# Mutating a nanobody against a LuxR-type helix-turn-helix domain

A leucine on one of the target's helices lies at the heart of this site, offering a greasy surface in a neighborhood rich in arginine. The target is an HTH luxR-type domain-containing protein from Actinomycetes, and the binder is a nanobody. All structures and binding effects described here come from modeling and have not been tested experimentally.

Target sequence: MPCGTSSSPVISQFARRAHSVIAHPGVKDLTEREGEVTAWVAAGLSNDEIAARLAISAETGRTHVSRAMLKLAARDRAQLVVFAMQSGLAPPM

Starting nanobody: QVQLVESGGGLVQAGGSLRLSCAASGFTKSILSLRWYRQAPGKEREWVAAIDIDTGDTYYADSVKGRFTISRDNAKNTVYLQMNSLKPEDTAVYYCNVFSVESVDEDESYWGQGTQVTVSA

The two are predicted to dock like this:
Amino acid sequence: MPCGTSSSPVISQFARRAHSVIAHPGVKDLTEREGEVTAWVAAGLSNDEIAARLAISAETGRTHVSRAMLKLAARDRAQLVVFAMQSGLAPPM
Amino acid sequence: QVQLVESGGGLVQAGGSLRLSCAASGFTKSILSLRWYRQAPGKEREWVAAIDIDTGDTYYADSVKGRFTISRDNAKNTVYLQMNSLKPEDTAVYYCNVFSVESVDEDESYWGQGTQVTVSA
Repeated sequence: MPCGTSSSPVISQFARRAHSVIAHPGVKDLTEREGEVTAWVAAGLSNDEIAARLAISAETGRTHVSRAMLKLAARDRAQLVVFAMQSGLAPPM
Repeated sequence: QVQLVESGGGLVQAGGSLRLSCAASGFTKSILSLRWYRQAPGKEREWVAAIDIDTGDTYYADSVKGRFTISRDNAKNTVYLQMNSLKPEDTAVYYCNVFSVESVDEDESYWGQGTQVTVSA
């Protein structure tokens, strides 16, 4: 088989790989607190558990979740988890 | 009783403009954000734009940046989507979606019935 007769364009493949490994573009817009809250949501914590972990009110925690969802264009909490995991957001250990 | 009412859809030629409205009522807890989605026939519903009700910050999908503008009535609970430079690929049913305190707590949000936007070539 001659080299270079492949129908697959190498440039297109590289461009798609770069996009697929890039963190969600809205991650750069998260505040530190929004990032922390998002990581705990991805770890499965409830809003009350997150508020306790971060020593914040439940109301403040809900606001951080809402703003993270806006910045990541997440439709719901489940999608927020997916985007957080794809972007490498993880709770502190 | 929660109600979301979209209006302003219609038929328009490519390059034209439409203004959609979403009126929200019946919420017992604070509304956190209002978001616009659209769904073309045979395709998945896709996010278009959003506004944070408290801060007024706006967010747009790349496909509509520079053409669409989301804004809010100062009396609150009514949000607009100004759609300029419309293209045939913008043809879809447009839905408003409200995210409230209940949405965060219940992992649930509220949807309108949708308004049809058709852009002819």

Residues are numbered sequentially along each chain, without an antibody numbering scheme. That leucine is the target's L70, and the binder initially surrounds it with S33, R35, D52 and Y59. Nearby, the binder's D52 and D54 form salt bridges with target R67, while D105 pairs with target R62. Each mutant is made from the incumbent, meaning the best design so far, and is compared with it.

## S103L

The binder's S103, in CDR3, has no steady contact with the target. The S103L substitution is predicted to enhance affinity, and this mutant becomes the incumbent. The leucine packs against target N47, A58 and R62, and binder V101 gains contact with target V65. A larger, nonpolar side chain probably covers surface that serine cannot reach.

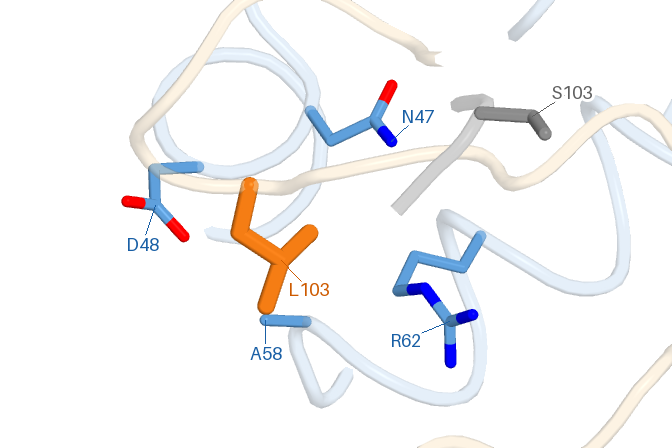
S103L near target N47, A58 and R62, with the old binder overlaid on the new pose, the old side chain gray, the new one orange and target residues blue. Throughout, dashed lines are the polar contacts of just the one model drawn; a bond that most other predictions lack is treated as absent in the text.

## R35K

In CDR1, R35 lies against target L70 and R75 and hydrogen-bonds to the backbone of A74 and R75. Built from the incumbent, the R35K mutant is predicted to bind neither more strongly nor more weakly, so arginine stays. Lysine keeps only the bond to A74, which suggests that the other contacts are dispensable here.

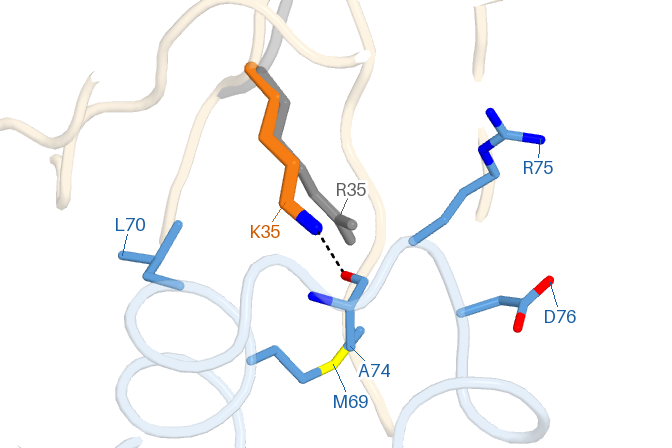
R35K beside target L70, A74 and R75.

## D52E and V104I

D52, in CDR2, pairs with target R67 and touches L70, while V104, in CDR3, has no steady contact in the incumbent. The double mutant is a far worse predicted binder and is dropped. It has no reliable pose, so this comparison alone cannot say which mutation is responsible.

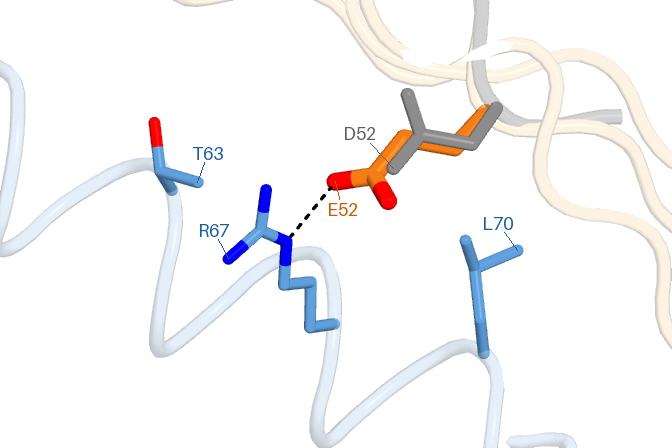
D52E with target T63, R67 and L70.

## D52S

The binder's D52 places a carboxylate against target R67. Consider D52S, which in the model worsens binding greatly and is rejected. No trustworthy pose emerges. Serine is shorter and uncharged, so loss of the salt bridge is a plausible cause.

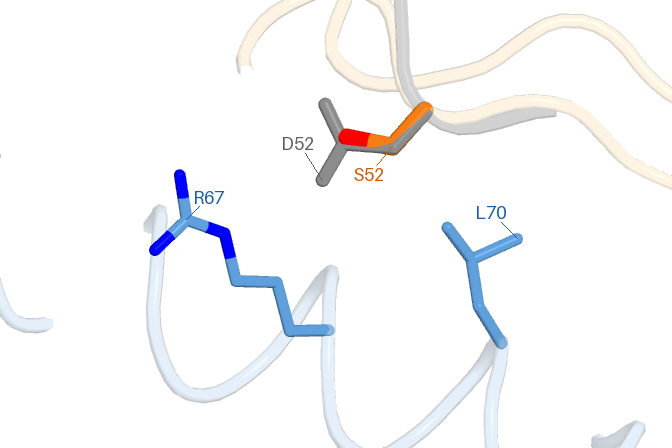
D52S overlaid on the earlier design's pose, near target R67 and L70.

## D52E

This mutation lengthens the acid that meets target R67 and L70 by one methylene. D52E leaves the binder's predicted hold much looser, and aspartate stays. The mutant has no dependable pose, suggesting that geometry matters as well as charge in this incumbent. D52E alone could therefore account for the result of pairing it with V104I.

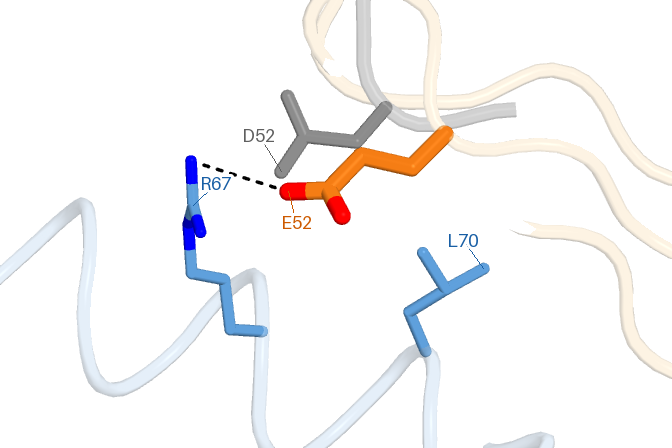
D52E beside target R67 and L70.

## F99I and V104I

Both positions are in CDR3, where F99 rests on target M69 and D76 and V104 makes no lasting contact. With both changed to isoleucine, the binder's predicted grip tightens greatly, giving a new incumbent.

The pose shifts. I99 packs against target S66, M69 and L70, while I104 covers R62, V65 and S66 and makes a backbone hydrogen bond to R77. Binder S33 gains a hydrogen bond to target S66, and D105 regains its salt bridge with R62. Some packing is lost, including binder L103 on target A58. The branched side chains may let CDR3 fit the helix more closely, although neither mutation can be credited alone.

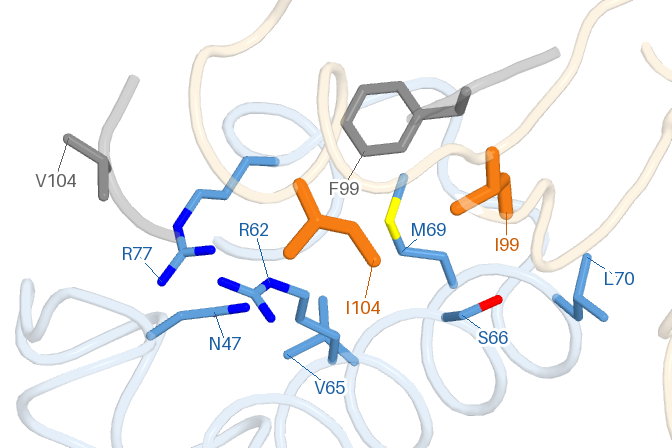
F99I and V104I among target R62, V65, S66, M69, L70 and R77.

## D54Y and I99N

D54, in CDR2, now only grazes target R67, whereas I99 lies on S66, M69 and L70. Together these substitutions are predicted to reduce affinity sharply, and neither is kept. No convincing pose is found. Asparagine would put a polar amide on a largely nonpolar patch, but the bulky tyrosine could also contribute.

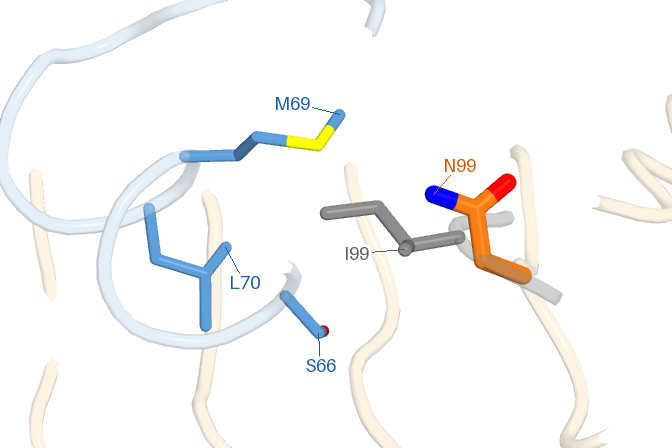
I99N beside target S66, M69 and L70.

## D52E in the shifted pose

In this incumbent, D52 keeps its salt bridge to target R67 but no longer packs on L70. The D52E mutant is now predicted to be neither stronger nor weaker, so the incumbent stands. Glutamate preserves the bridge and packs against R67, while binder L103 gains contact with target D76 and D107 bonds to the R77 backbone. The shifted pose may accommodate the longer acid, a reminder that a mutation's effect depends on its background.

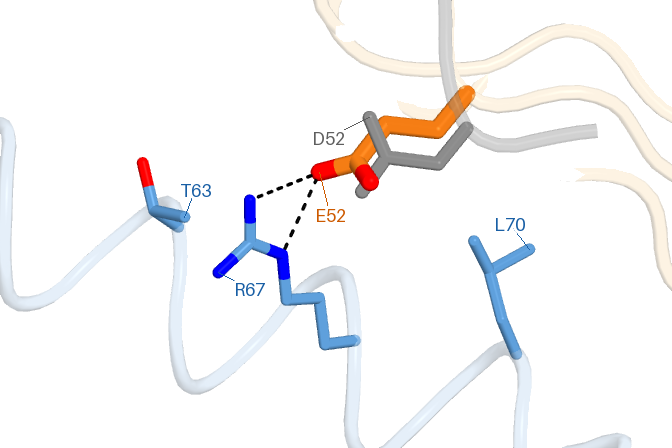
D52E near target T63, R67 and L70.

## D52E and I99M

Here the acid paired with target R67 changes along with the isoleucine on S66, M69 and L70. This mutant is a much worse predicted binder than the incumbent and is discarded. E52 retains the bridge, but M99 misses L70. The binder also loses the S33 bond to S66 and the packing of I104 and D105 on R62. Since D52E alone is neutral in this background, the flexible, unbranched methionine is the likelier cause.

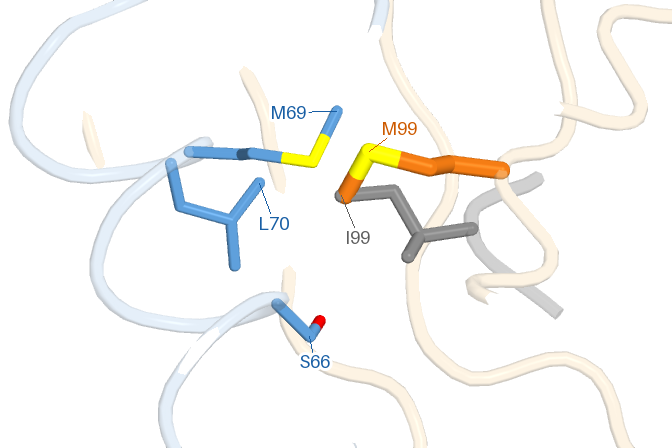
I99M with target S66, M69 and L70.

## L103Q and D105W

In CDR3, L103 now just brushes target M69 and R75, while D105 packs and pairs with R62. Consider L103Q with D105W, which worsens modeled binding greatly and is not carried forward. The pose is uncertain. Tryptophan cannot supply the salt bridge and glutamine makes the loop more polar, so either could be costly.

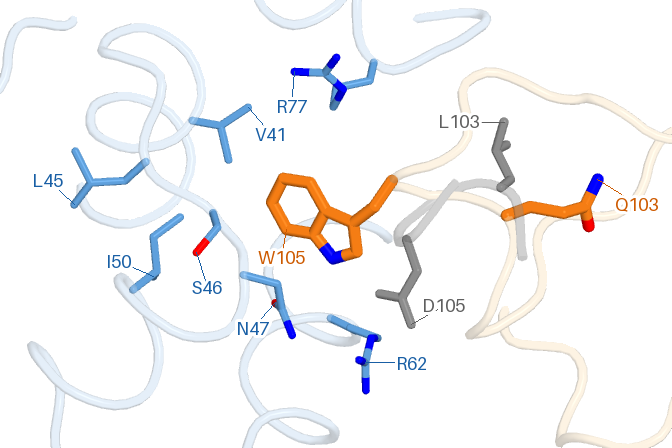
D105W and L103Q, with target residues including N47, R62 and R77.

## V101D

The binder's V101, in CDR3, packs against target R62. V101D leaves the predicted hold far looser, and valine is retained. There is no reliable pose to inspect. An acid might seem a natural partner for arginine, but R62 already pairs with binder D105, and target E59 is nearby. Nonpolar packing probably suits this position better than another negative charge.

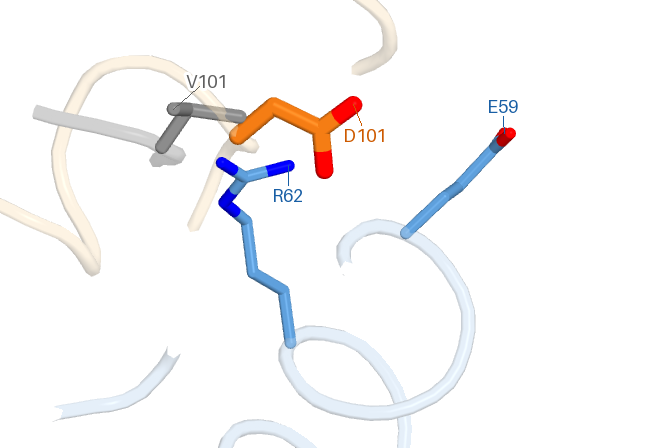
V101D near target E59 and R62.

## S33D and I99V

S33, in CDR1, hydrogen-bonds to target S66 and touches L70, and I99 contacts both of those residues and M69. Altered at both positions, the binder has a greatly loosened predicted grip, and the incumbent stays. No credible pose results. A charge beside L70 may be unfavorable, and valine may be too short, but their effects cannot be separated.

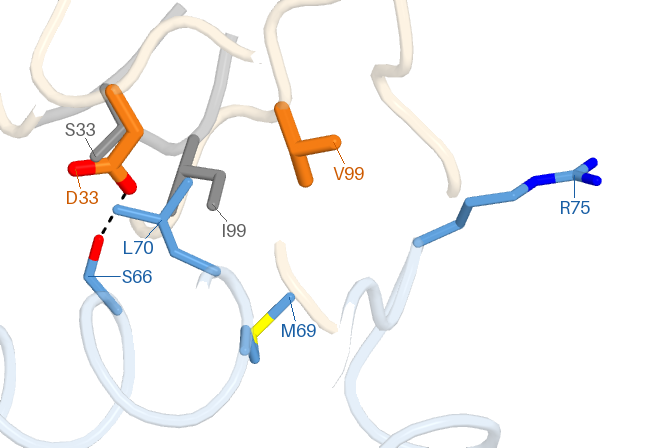
I99V and S33D with target S66, M69, L70 and R75.

## S100D and S109G

Neither of these CDR3 serines touches the target steadily. The paired substitutions are predicted to reduce affinity and are rejected. The new residues make no steady contact either, yet the pose shifts. Binder V101 and E102 gain contacts, while I99 leaves target S66 and L70 and I104 comes off R62. The mutations probably act indirectly, through the shape of the loop.

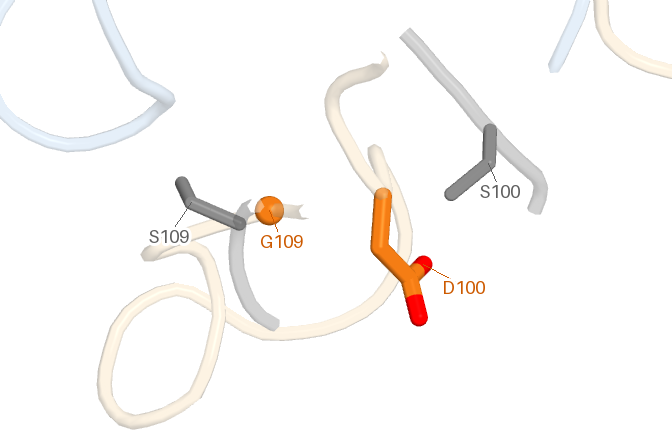
S100D and S109G, with no target residue close enough to be drawn.

## D52N

Asparagine is nearly the same shape as D52, the partner of target R67, but has no charge. The D52N mutant is predicted to be much weaker than the incumbent and is dropped. The binder adopts a different pose, with N52 packing on target A55 and bonding to its backbone. As with D52S, this suggests that the charge helps anchor the binder at R67.

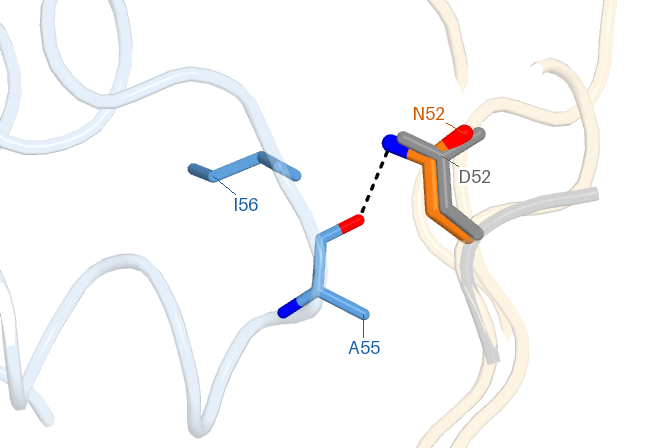
D52N near target A55 and I56, with the old binder overlaid on the new pose.

## S33L and I104Q

S33 meets target S66 and L70, while I104 spans R62, V65 and S66 and bonds to R77 through the backbone. The double mutant is a far worse predicted binder, so neither change is kept. Its pose is unresolved. Leucine may crowd the helix, or glutamine may be too polar to lie against V65.

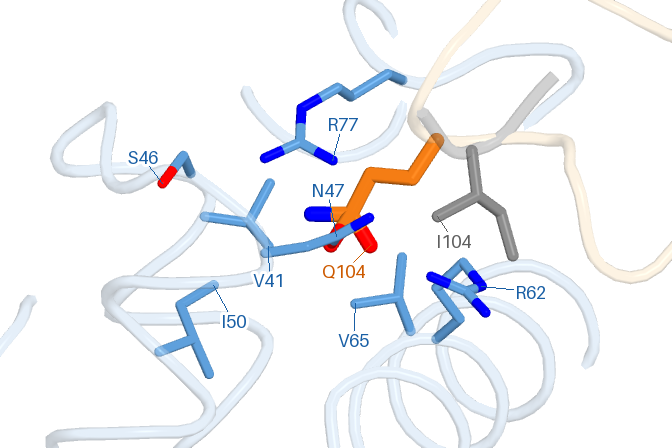
I104Q among target residues including R62, V65 and R77.

## S33A and L34M

S33 offers its hydroxyl to target S66 and touches L70, while its CDR1 neighbor L34 makes no steady target contact. Consider S33A with L34M, which improves predicted binding and becomes the incumbent.

A33 gives up the hydrogen bond but still packs on L70, and M34 stays off the target. Binder L103 gains contact with target D76, and D107 bonds to the R77 backbone. Those same gains accompany the neutral D52E mutant, so they do not readily explain the improvement. Alanine may suit the nonpolar surface, or methionine may adjust the binder's internal packing.

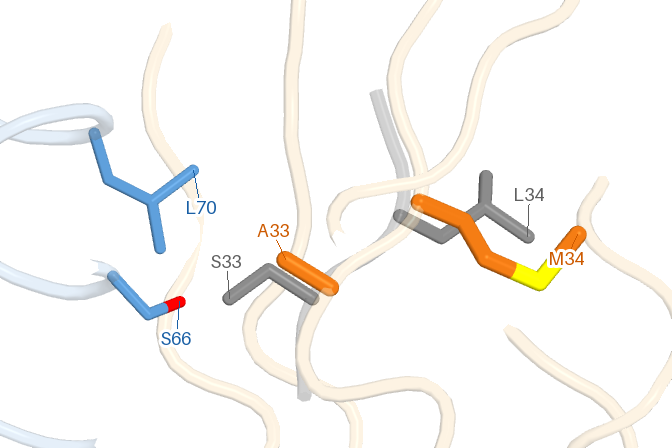
S33A and L34M, with target S66 and L70.

## I99L

I99 lies across target S66, M69 and L70, and leucine is its isomer. I99L leaves the predicted hold looser, so isoleucine stays. L99 keeps S66 and L70 but misses M69. Binder L103 also loses target M69 and D76, and D107 loses its bond to R77. The position of the side-chain branch appears to matter, even at equal size.

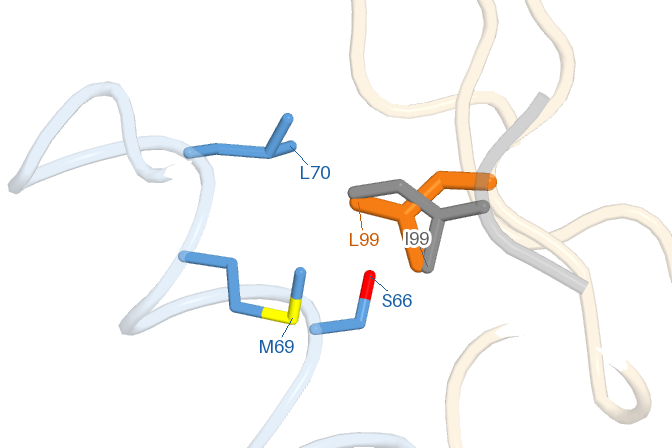
I99L against target S66, M69 and L70.

## Y59A and D105S

Y59, in CDR2, covers target L70 and K71, and D105 forms a salt bridge with R62. When both are shortened, the binder's predicted grip loosens greatly, and the mutant is set aside. No dependable pose remains. Aromatic packing and a charge pair are removed together, so their individual costs are unknown.

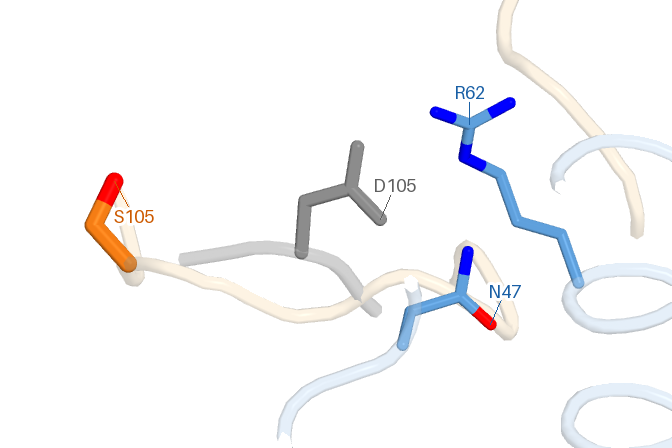
D105S overlaid on the earlier design's pose, near target N47 and R62.

## D52S and I104M

D52 pairs with target R67, and I104 rests on R62, V65 and S66. These substitutions are predicted to reduce affinity severely, and the incumbent is unchanged. The model gives no reliable pose. Since D52S alone has a similar effect in an earlier background, little can be concluded about methionine at 104.

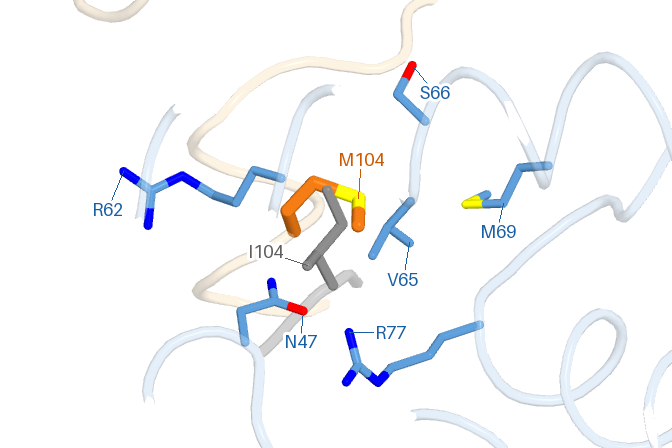
I104M with target residues including R62, V65, S66 and R77.

## The resulting design

The best design carries S33A, L34M, F99I, S103L and V104I. It is predicted to bind far better than the starting nanobody, and its interface is modeled with confidence.

Final nanobody: QVQLVESGGGLVQAGGSLRLSCAASGFTKSILAMRWYRQAPGKEREWVAAIDIDTGDTYYADSVKGRFTISRDNAKNTVYLQMNSLKPEDTAVYYCNVISVELIDEDESYWGQGTQVTVSA

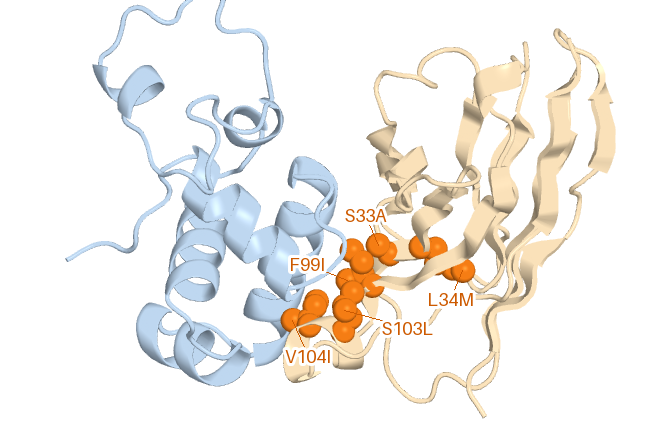
The whole final complex, with the target pale blue, the binder pale orange and side chains that differ from the start as orange spheres.

## What this target wants from a binder

The predictions favor close nonpolar packing along the target helix from R62 to L70. Isoleucine is the preferred residue at binder position 99, where it reaches S66, M69 and L70 together. I104 covers R62, V65 and S66, V101 rests on R62, and L103 meets M69 and D76. Beside L70, the favored design has a small residue at 33 and an aromatic one at 59, though neither preference is tested in isolation.

Acids meet the target's arginines. Position 52 needs a negative charge for R67, with aspartate tolerated in both backgrounds tested and glutamate in only one. D105 pairs with R62, although it is only ever changed alongside another residue. At the target's A73–R75 loop, framework residues Y37, W47 and W111 provide packing that no mutant probes, and position 35 accepts arginine or lysine.

The models argue against neutralizing position 52, putting an acid at 101 or reshaping the side chain at 99. They also call for care with CDR3 residues that never touch the target, since changing them can displace those that do.